# Tuning a minibinder against a Post-SET domain-containing protein

The target is a Post-SET domain-containing protein from Nostocales, possibly just one domain of it.

Target sequence: MTNKQRKFQHTQKHLVQNLTSNLFDIIGQQDSNRKVVATSEIKKGKIIYDIEPYSHTQSQNFLSVQISSEEHILDTLLEAMNHSCSPTTFVDCNQMLVIAEQDILPGEELTFFYPSTEWKMDRPFSCHCGSLNCLGFVSGAKDLSISQLLKCQINTHIKTLIQNSFKSDYVKSRFKKQYVSR

Starting binder: MSEEERKAEKMARIEELQKQLEEILEDPEAITEEQLEKTLNMLFPLYDNPEKVTMEQADKIQNFIDEINQ

Backbone model:
Amino acid sequence: MTNKQRKFQHTQKHLVQNLTSNLFDIIGQQDSNRKVVATSEIKKGKIIYDIEPYSHTQSQNFLSVQISSEEHILDTLLEAMNHSCSPTTFVDCNQMLVIAEQDILPGEELTFFYPSTEWKMDRPFSCHCGSLNCLGFVSGAKDLSISQLLKCQINTHIKTLIQNSFKSDYVKSRFKKQYVSR
Amino acid sequence: MSEEERKAEKMARIEELQKQLEEILEDPEAITEEQLEKTLNMLFPLYDNPEKVTMEQADKIQNFIDEINQ
């Protein structure tokens, strides 16, 4: 796809984000039982959605999605997508795409792994997704062990924040050791 | 040895490398900052694309682990 073709498709999809996609529907209400369901078969690797945020913010809220170490966005589809510990999609923050992580049948829910984008969530919750690898409690990548987190695909900014978190602990450890031993 | 058996042996080796690298991260005070960065850089590919990990890469990771544990 050329840049013009991609931009044109992205613009058209944004103009009709209000439930007129041939791949998914947003069902339910914002404050109760909202979810995204597939309306046709979606093969693993298919680009489902080009993300065009309606807002960029540096302040997190329960609707926002983190796309870098400092930046969050608001997007109509992403705010409707629920978490799963065995997600059907990946939110690729580098490409700004929603991509199928597996074959998805009509009627199946489009979900993503929230810690794949969220370092520390505004509203942690108890998870009942039923997957074998269910976390039980979802609060963001910061509170997960490496093995829990890396069983799902994660974004580059989460990998960076993992590295920074370990470096911060290392610096604090060296600083504390210097003062105590003296 | 069948192709399935060879693949399973490789995946078991990768899983052991993952475990050992994770154990190194449990005590970051025992390593240098450079060793910490190398540990993370070796760990991420083992989860991201384990089937693309070559035996040469696995050997380099094992050598690094052995050096740390000396």

All structures and binding outcomes here are computed predictions, not measurements.

## Trial 1: T32S, L36I and F44I

The binder's T32 grazes target Y170. On its second helix, L36 rests against target F166, and F44 against target L150, K159 and Q163. Are these mutations tolerated without loss of affinity?

No, predicted affinity drops sharply, and the starting design remains the reference. No reliable binding mode emerges. Two beta-branched isoleucines may fit this surface poorly, although no single mutation can be blamed.

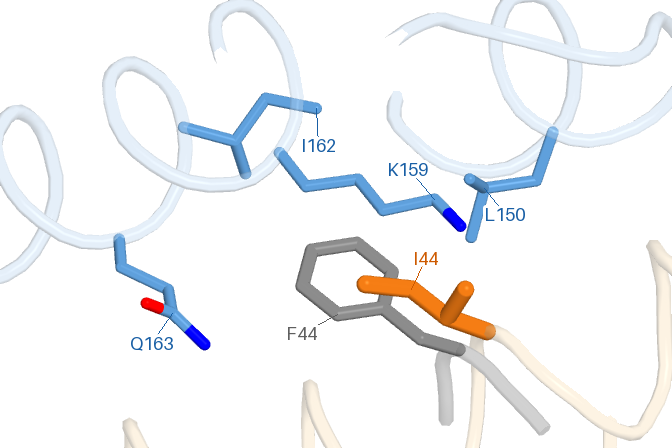
F44I, with the old side chain in gray, the new one in orange, and target L150, K159, I162 and Q163 in blue. Only one of the repeated predictions is pictured each time, with dashes for its possible hydrogen bonds; the description keeps to bonds found in a majority of the models.

## Trial 2: E29W, T32Y and E33L

Binder E29 touches and hydrogen-bonds to target S173, while E33 and, more lightly, T32 meet target Y170. True or false: these mutations would cost the binder some binding.

True, much of the predicted binding is lost, and the binder's placement becomes uncertain. Bulkier, less polar side chains may crowd this loop region, and tryptophan cannot reproduce glutamate's hydrogen bonding.

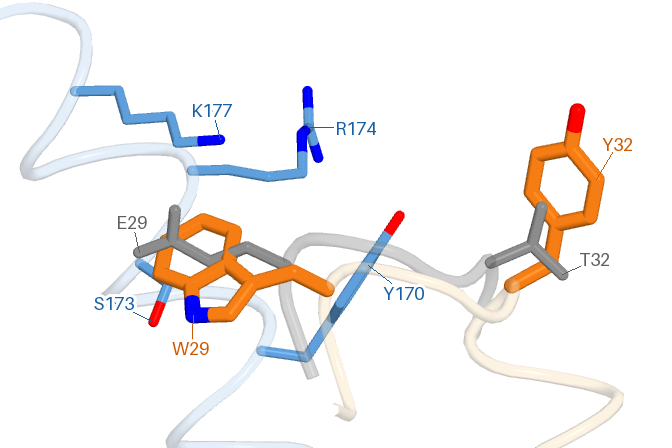
E29W and T32Y beside target Y170, S173, R174 and K177.

## Trial 3: M1P, P28L and K38R

In the binder's loop, P28 only brushes target Y170. Binder M1 and K38 have no lasting contact with the target. Should this variant bind worse than the reference?

No, it is predicted to bind far better, and it becomes the reference with all three mutations. L28 nestles against target F166, D169 and Y170, and binder L36 now reaches Y170 too. Leucine probably helps by covering the two aromatic rings more fully than proline can. P1 and R38 stay off the interface, but their effects are not tested separately.

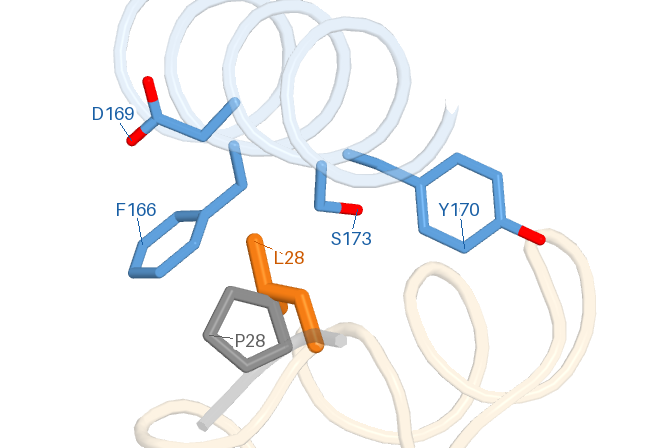
P28L among target F166, D169, Y170 and S173.

## Trial 4: D27N, E34D and K60E

Binder D27 in the loop, E34 in helix 2 and K60 in helix 3 have no steady target partners. How is binding affected?

It isn't, really: predicted binding is about level, and the reference stays. The new residues also make no steady contact, which may be why even a charge reversal passes quietly.

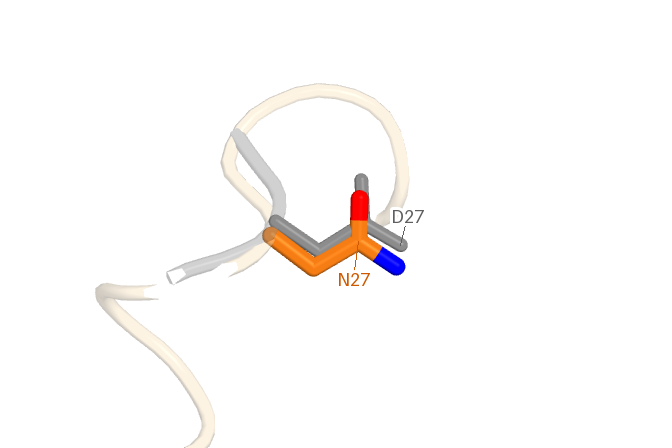
D27N, with no target residue close enough to draw.

## Trial 5: E29L, E33Q and N41S

In the reference, E29 skims target S173 and R174. Binder E33 leans on target Y170 and shares a backbone hydrogen bond with it, while N41 hydrogen-bonds to target Q163. Can the binder take these mutations and keep its affinity?

No, modelled affinity falls steeply, with no dependable bound structure. Serine may be too short to reach Q163, and removing two negative charges near the target's basic residues could also hurt.

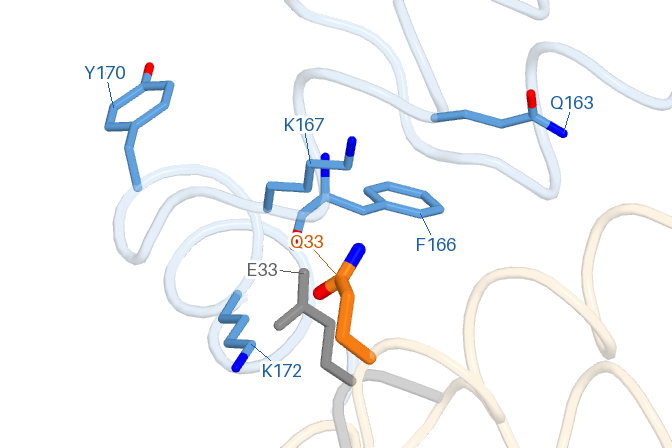
E33Q near target F166, K167 and Y170.

## Trial 6: M11Q, Q57E and A58L

The binder's M11 lies in helix 1, and Q57 and A58 in helix 3, all without persistent target contacts. True or false: mutating them would weaken binding.

False; predicted binding is retained at about the same level, and the reference is unchanged. The replacements also stay off the interface, the likely reason they matter so little.

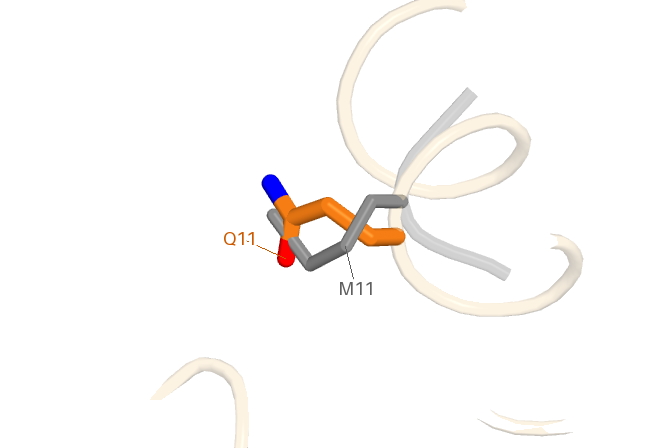
M11Q, with no target residue within drawing range.

## Trial 7: F44Y, Y47V and D48E

Along binder helix 2, F44 sits among target L150, K159, I162 and Q163. Y47 touches target L150, and D48 forms a salt bridge with target K159. Should we expect weaker binding than the reference?

Yes, the prediction is far worse. V47 still meets L150 and E48 keeps the salt bridge, but Y44 loses I162 and Q163. Elsewhere, binder L36 parts from target Y170, N41 from target Q163, and L43 from target I146. Tyrosine's hydroxyl may suit this largely nonpolar site poorly and shift the helix, though the other mutations could contribute.

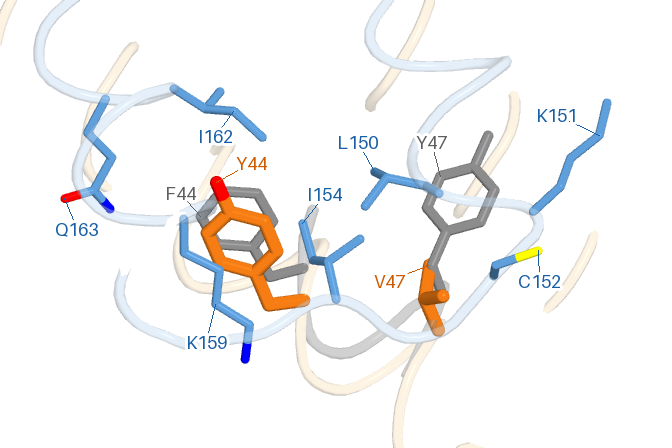
F44Y and Y47V facing target L150, K159, I162 and Q163.

## Trial 8: E29D, F44L and Y47R

Binder E29 lightly touches target S173 and R174, F44 occupies the patch around target I162, and Y47 covers target L150. What happens to binding?

It suffers badly in the prediction, which yields no trustworthy pose. Leucine may underfill the space left by the ring at position 44, while charged arginine is plausibly a poorer neighbor for L150.

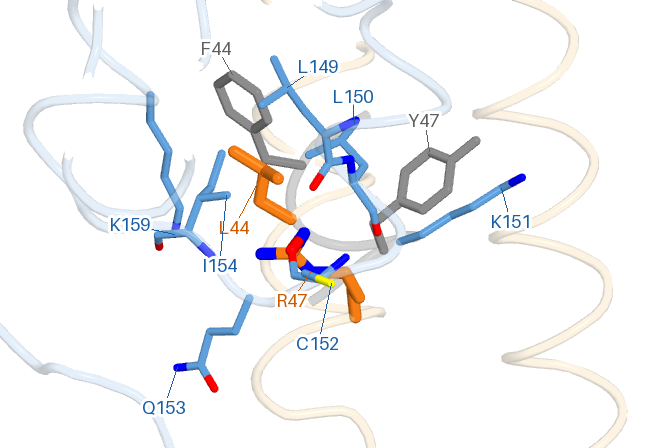
Y47R and F44L near target L150, K151, I154 and K159.

## Trial 9: E29R, L40D and F44Y

Binder L40 presses against target Q163 and F166, one turn from F44, which also touches Q163. E29 makes glancing contact with target S173 and R174. Does affinity survive these mutations?

No, computed affinity is greatly reduced, and the binder cannot be placed reliably. Burying aspartate's charge against F166 is probably costly. Arginine might also repel R174, and F44Y has already appeared in one weakened variant.

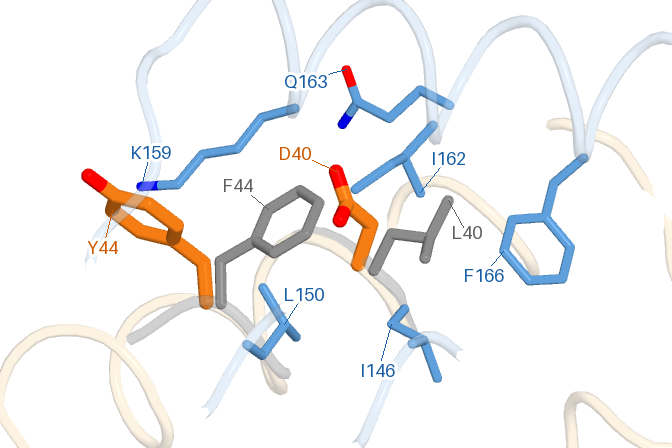
L40D and F44Y, overlaid on the reference pose, with target L150, I162, Q163 and F166.

## Trial 10: N41T, F44E and Y47N

Binder N41 hydrogen-bonds to target Q163. The rings of F44 and Y47 share target L150, with F44 also reaching target K159, I162 and Q163. True or false: these swaps would sacrifice binding.

True, and the predicted loss is large, leaving no clear bound arrangement. Replacing both rings with polar groups probably strips away hydrophobic contact, and threonine may miss the bond to Q163.

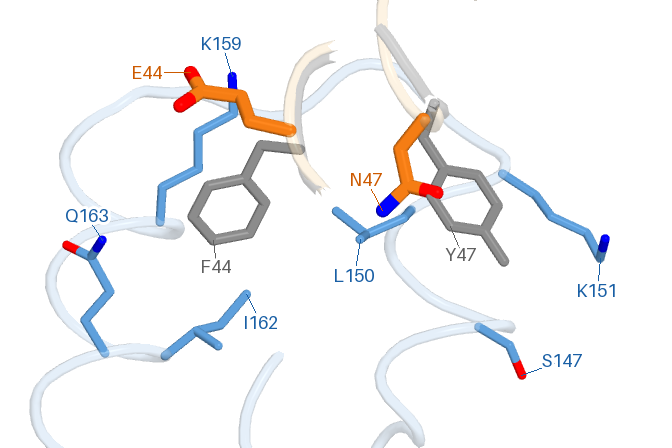
F44E and Y47N, overlaid on the reference pose, with target L150, K159, I162 and Q163.

## Trial 11: L25I, L28M and E29D

On binder helix 1, L25 meets target F166. In the loop, L28 lies against target F166, D169 and Y170, and E29 grazes target S173 and R174. Should this variant bind less well than the reference?

Yes, it is predicted to bind much less well. Yet I25 and M28 keep the same partners, D29 hydrogen-bonds to target S173 and touches K177, and binder I31 gains a backbone hydrogen bond with target Y170. The contacts do not explain the loss.

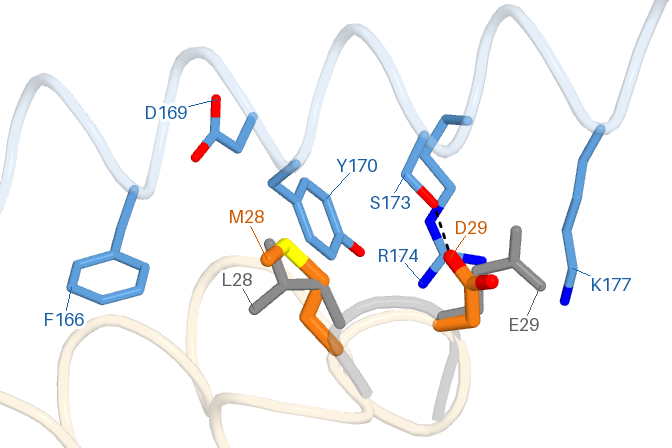
L28M and E29D alongside target F166, Y170, S173 and K177.

## Trial 12: L28F, F44P and Y47F

Binder L28 contacts target F166, D169 and Y170, while F44 and Y47 cover the region around target L150. How does binding respond?

Very negatively, by prediction, with no well-defined complex. Proline is a natural suspect, since it removes the ring at position 44 and tends to disrupt helices. The two new phenylalanines cannot be judged separately.

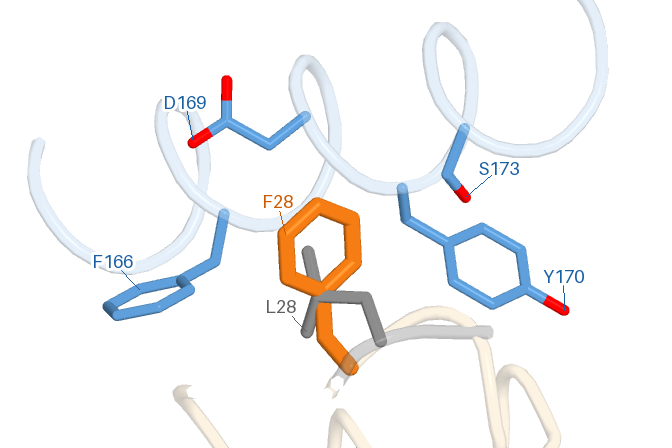
L28F, overlaid on the reference pose, with target F166, D169, Y170 and S173.

## Trial 13: E34D, P45L and N63A

The binder's E34 and P45 in helix 2, and N63 in helix 3, make no sustained target contact. Are these mutations tolerated without loss of affinity?

Yes, and predicted affinity even improves, so all three enter the reference. None of the new residues steadily touches the target, and binder L43 loses its contacts with target I146 and L150, so these changes offer no direct explanation. Removing proline may stabilize the helix next to F44, and alanine may favor helix 3.

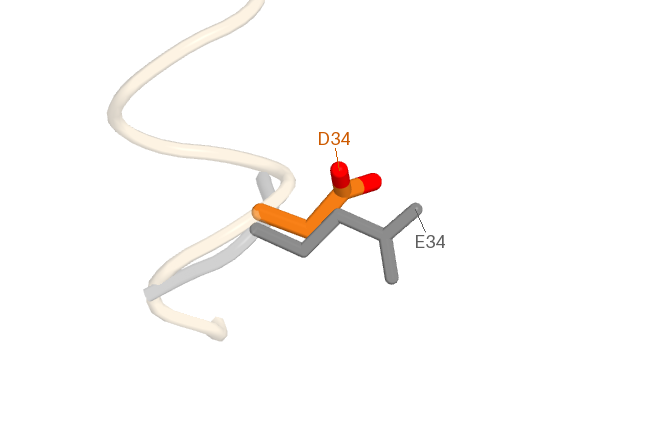
E34D, with no target residue near enough to show.

## Trial 14: L25F, E29M and Y47F

Binder L25 rests on target F166, and Y47 on target L150. E29 now has a backbone hydrogen bond with target R174 and lies against K177. True or false: this set would cost some binding.

True, predicted binding drops a long way. All three positions keep their partners, with F25 adding target I146 and M29 also resting against R174. Binder I31, L40 and L43 gain contacts, while E22 loses target S147 and L28 loses target D169. The contacts give no clear cause. Losing a negative charge near R174 and K177 could matter, though trial 11 keeps that charge and also fares poorly.

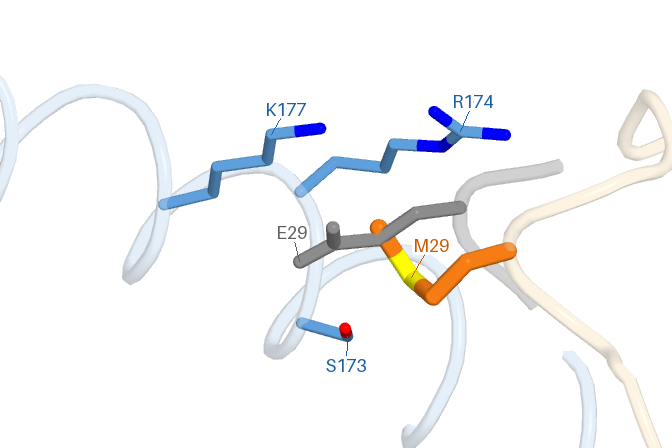
E29M next to target S173, R174 and K177.

## Trial 15: E23K, D27N and D34E

Binder E23 in helix 1, D27 in the loop and D34 in helix 2 lack stable target contacts. Should this variant bind worse than the reference?

No, it is expected to bind about the same, and the reference stands. The replacements remain off the interface. Restoring E34 without evident cost suggests that P45L, N63A or both account for the gain in trial 13.

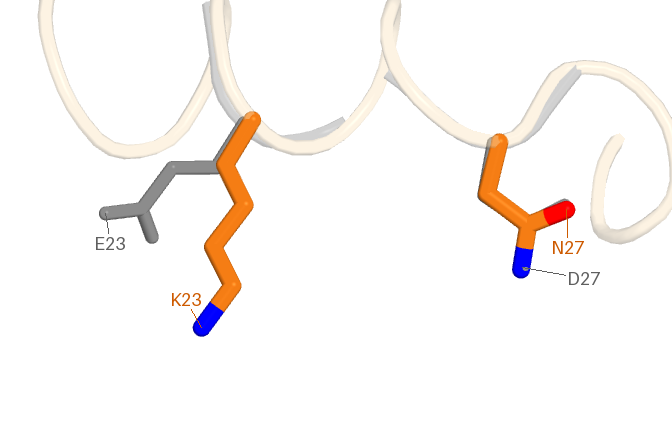
E23K and D27N, with no target residue close enough to include.

## What this target wants

The best design comes from trial 13. It carries M1P, P28L, E34D, K38R, P45L and N63A, and is predicted to bind far better than the start.

Final binder: PSEEERKAEKMARIEELQKQLEEILEDLEAITEDQLERTLNMLFLLYDNPEKVTMEQADKIQAFIDEINQ

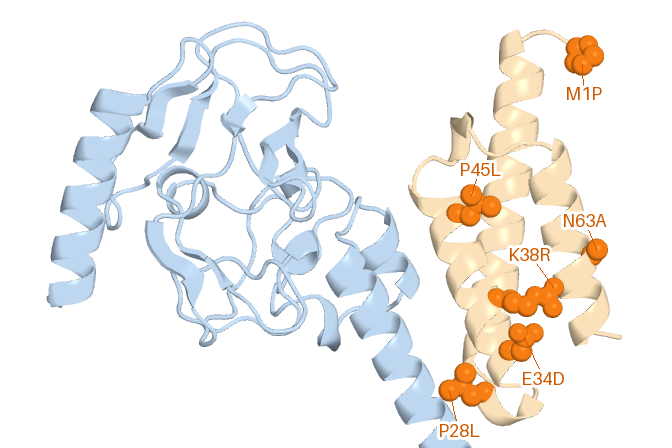
The final complex, with the target in pale blue, the binder in pale orange and side chains that differ from the start as orange spheres.

The predictions favor hydrophobic cover for two target patches. Binder L25, L28, L36 and L40 gather around target F166 and Y170. Binder F44 sits among target L150, K159, I162 and Q163, with aromatic Y47 also on L150.

They favor keeping the surrounding polar residues too: binder N41 for its hydrogen bond to target Q163, D48 for its salt bridge to target K159, and E22, E29 and E33 beside target S147, K177 and Y170 respectively. Backbone hydrogen bonds link binder positions 29 and 31 to target R174, and position 33 to Y170.

Because mutations come in groups, rules for single positions are inferences. Still, every variant that replaces binder E29, F44 or Y47 has much weaker predicted binding, even with conservative swaps or added contacts. The predictions argue against putting charges into the hydrophobic patches or proline into the binding helix. Away from the interface, they tolerate varied surface changes and appear to favor helix-friendly residues.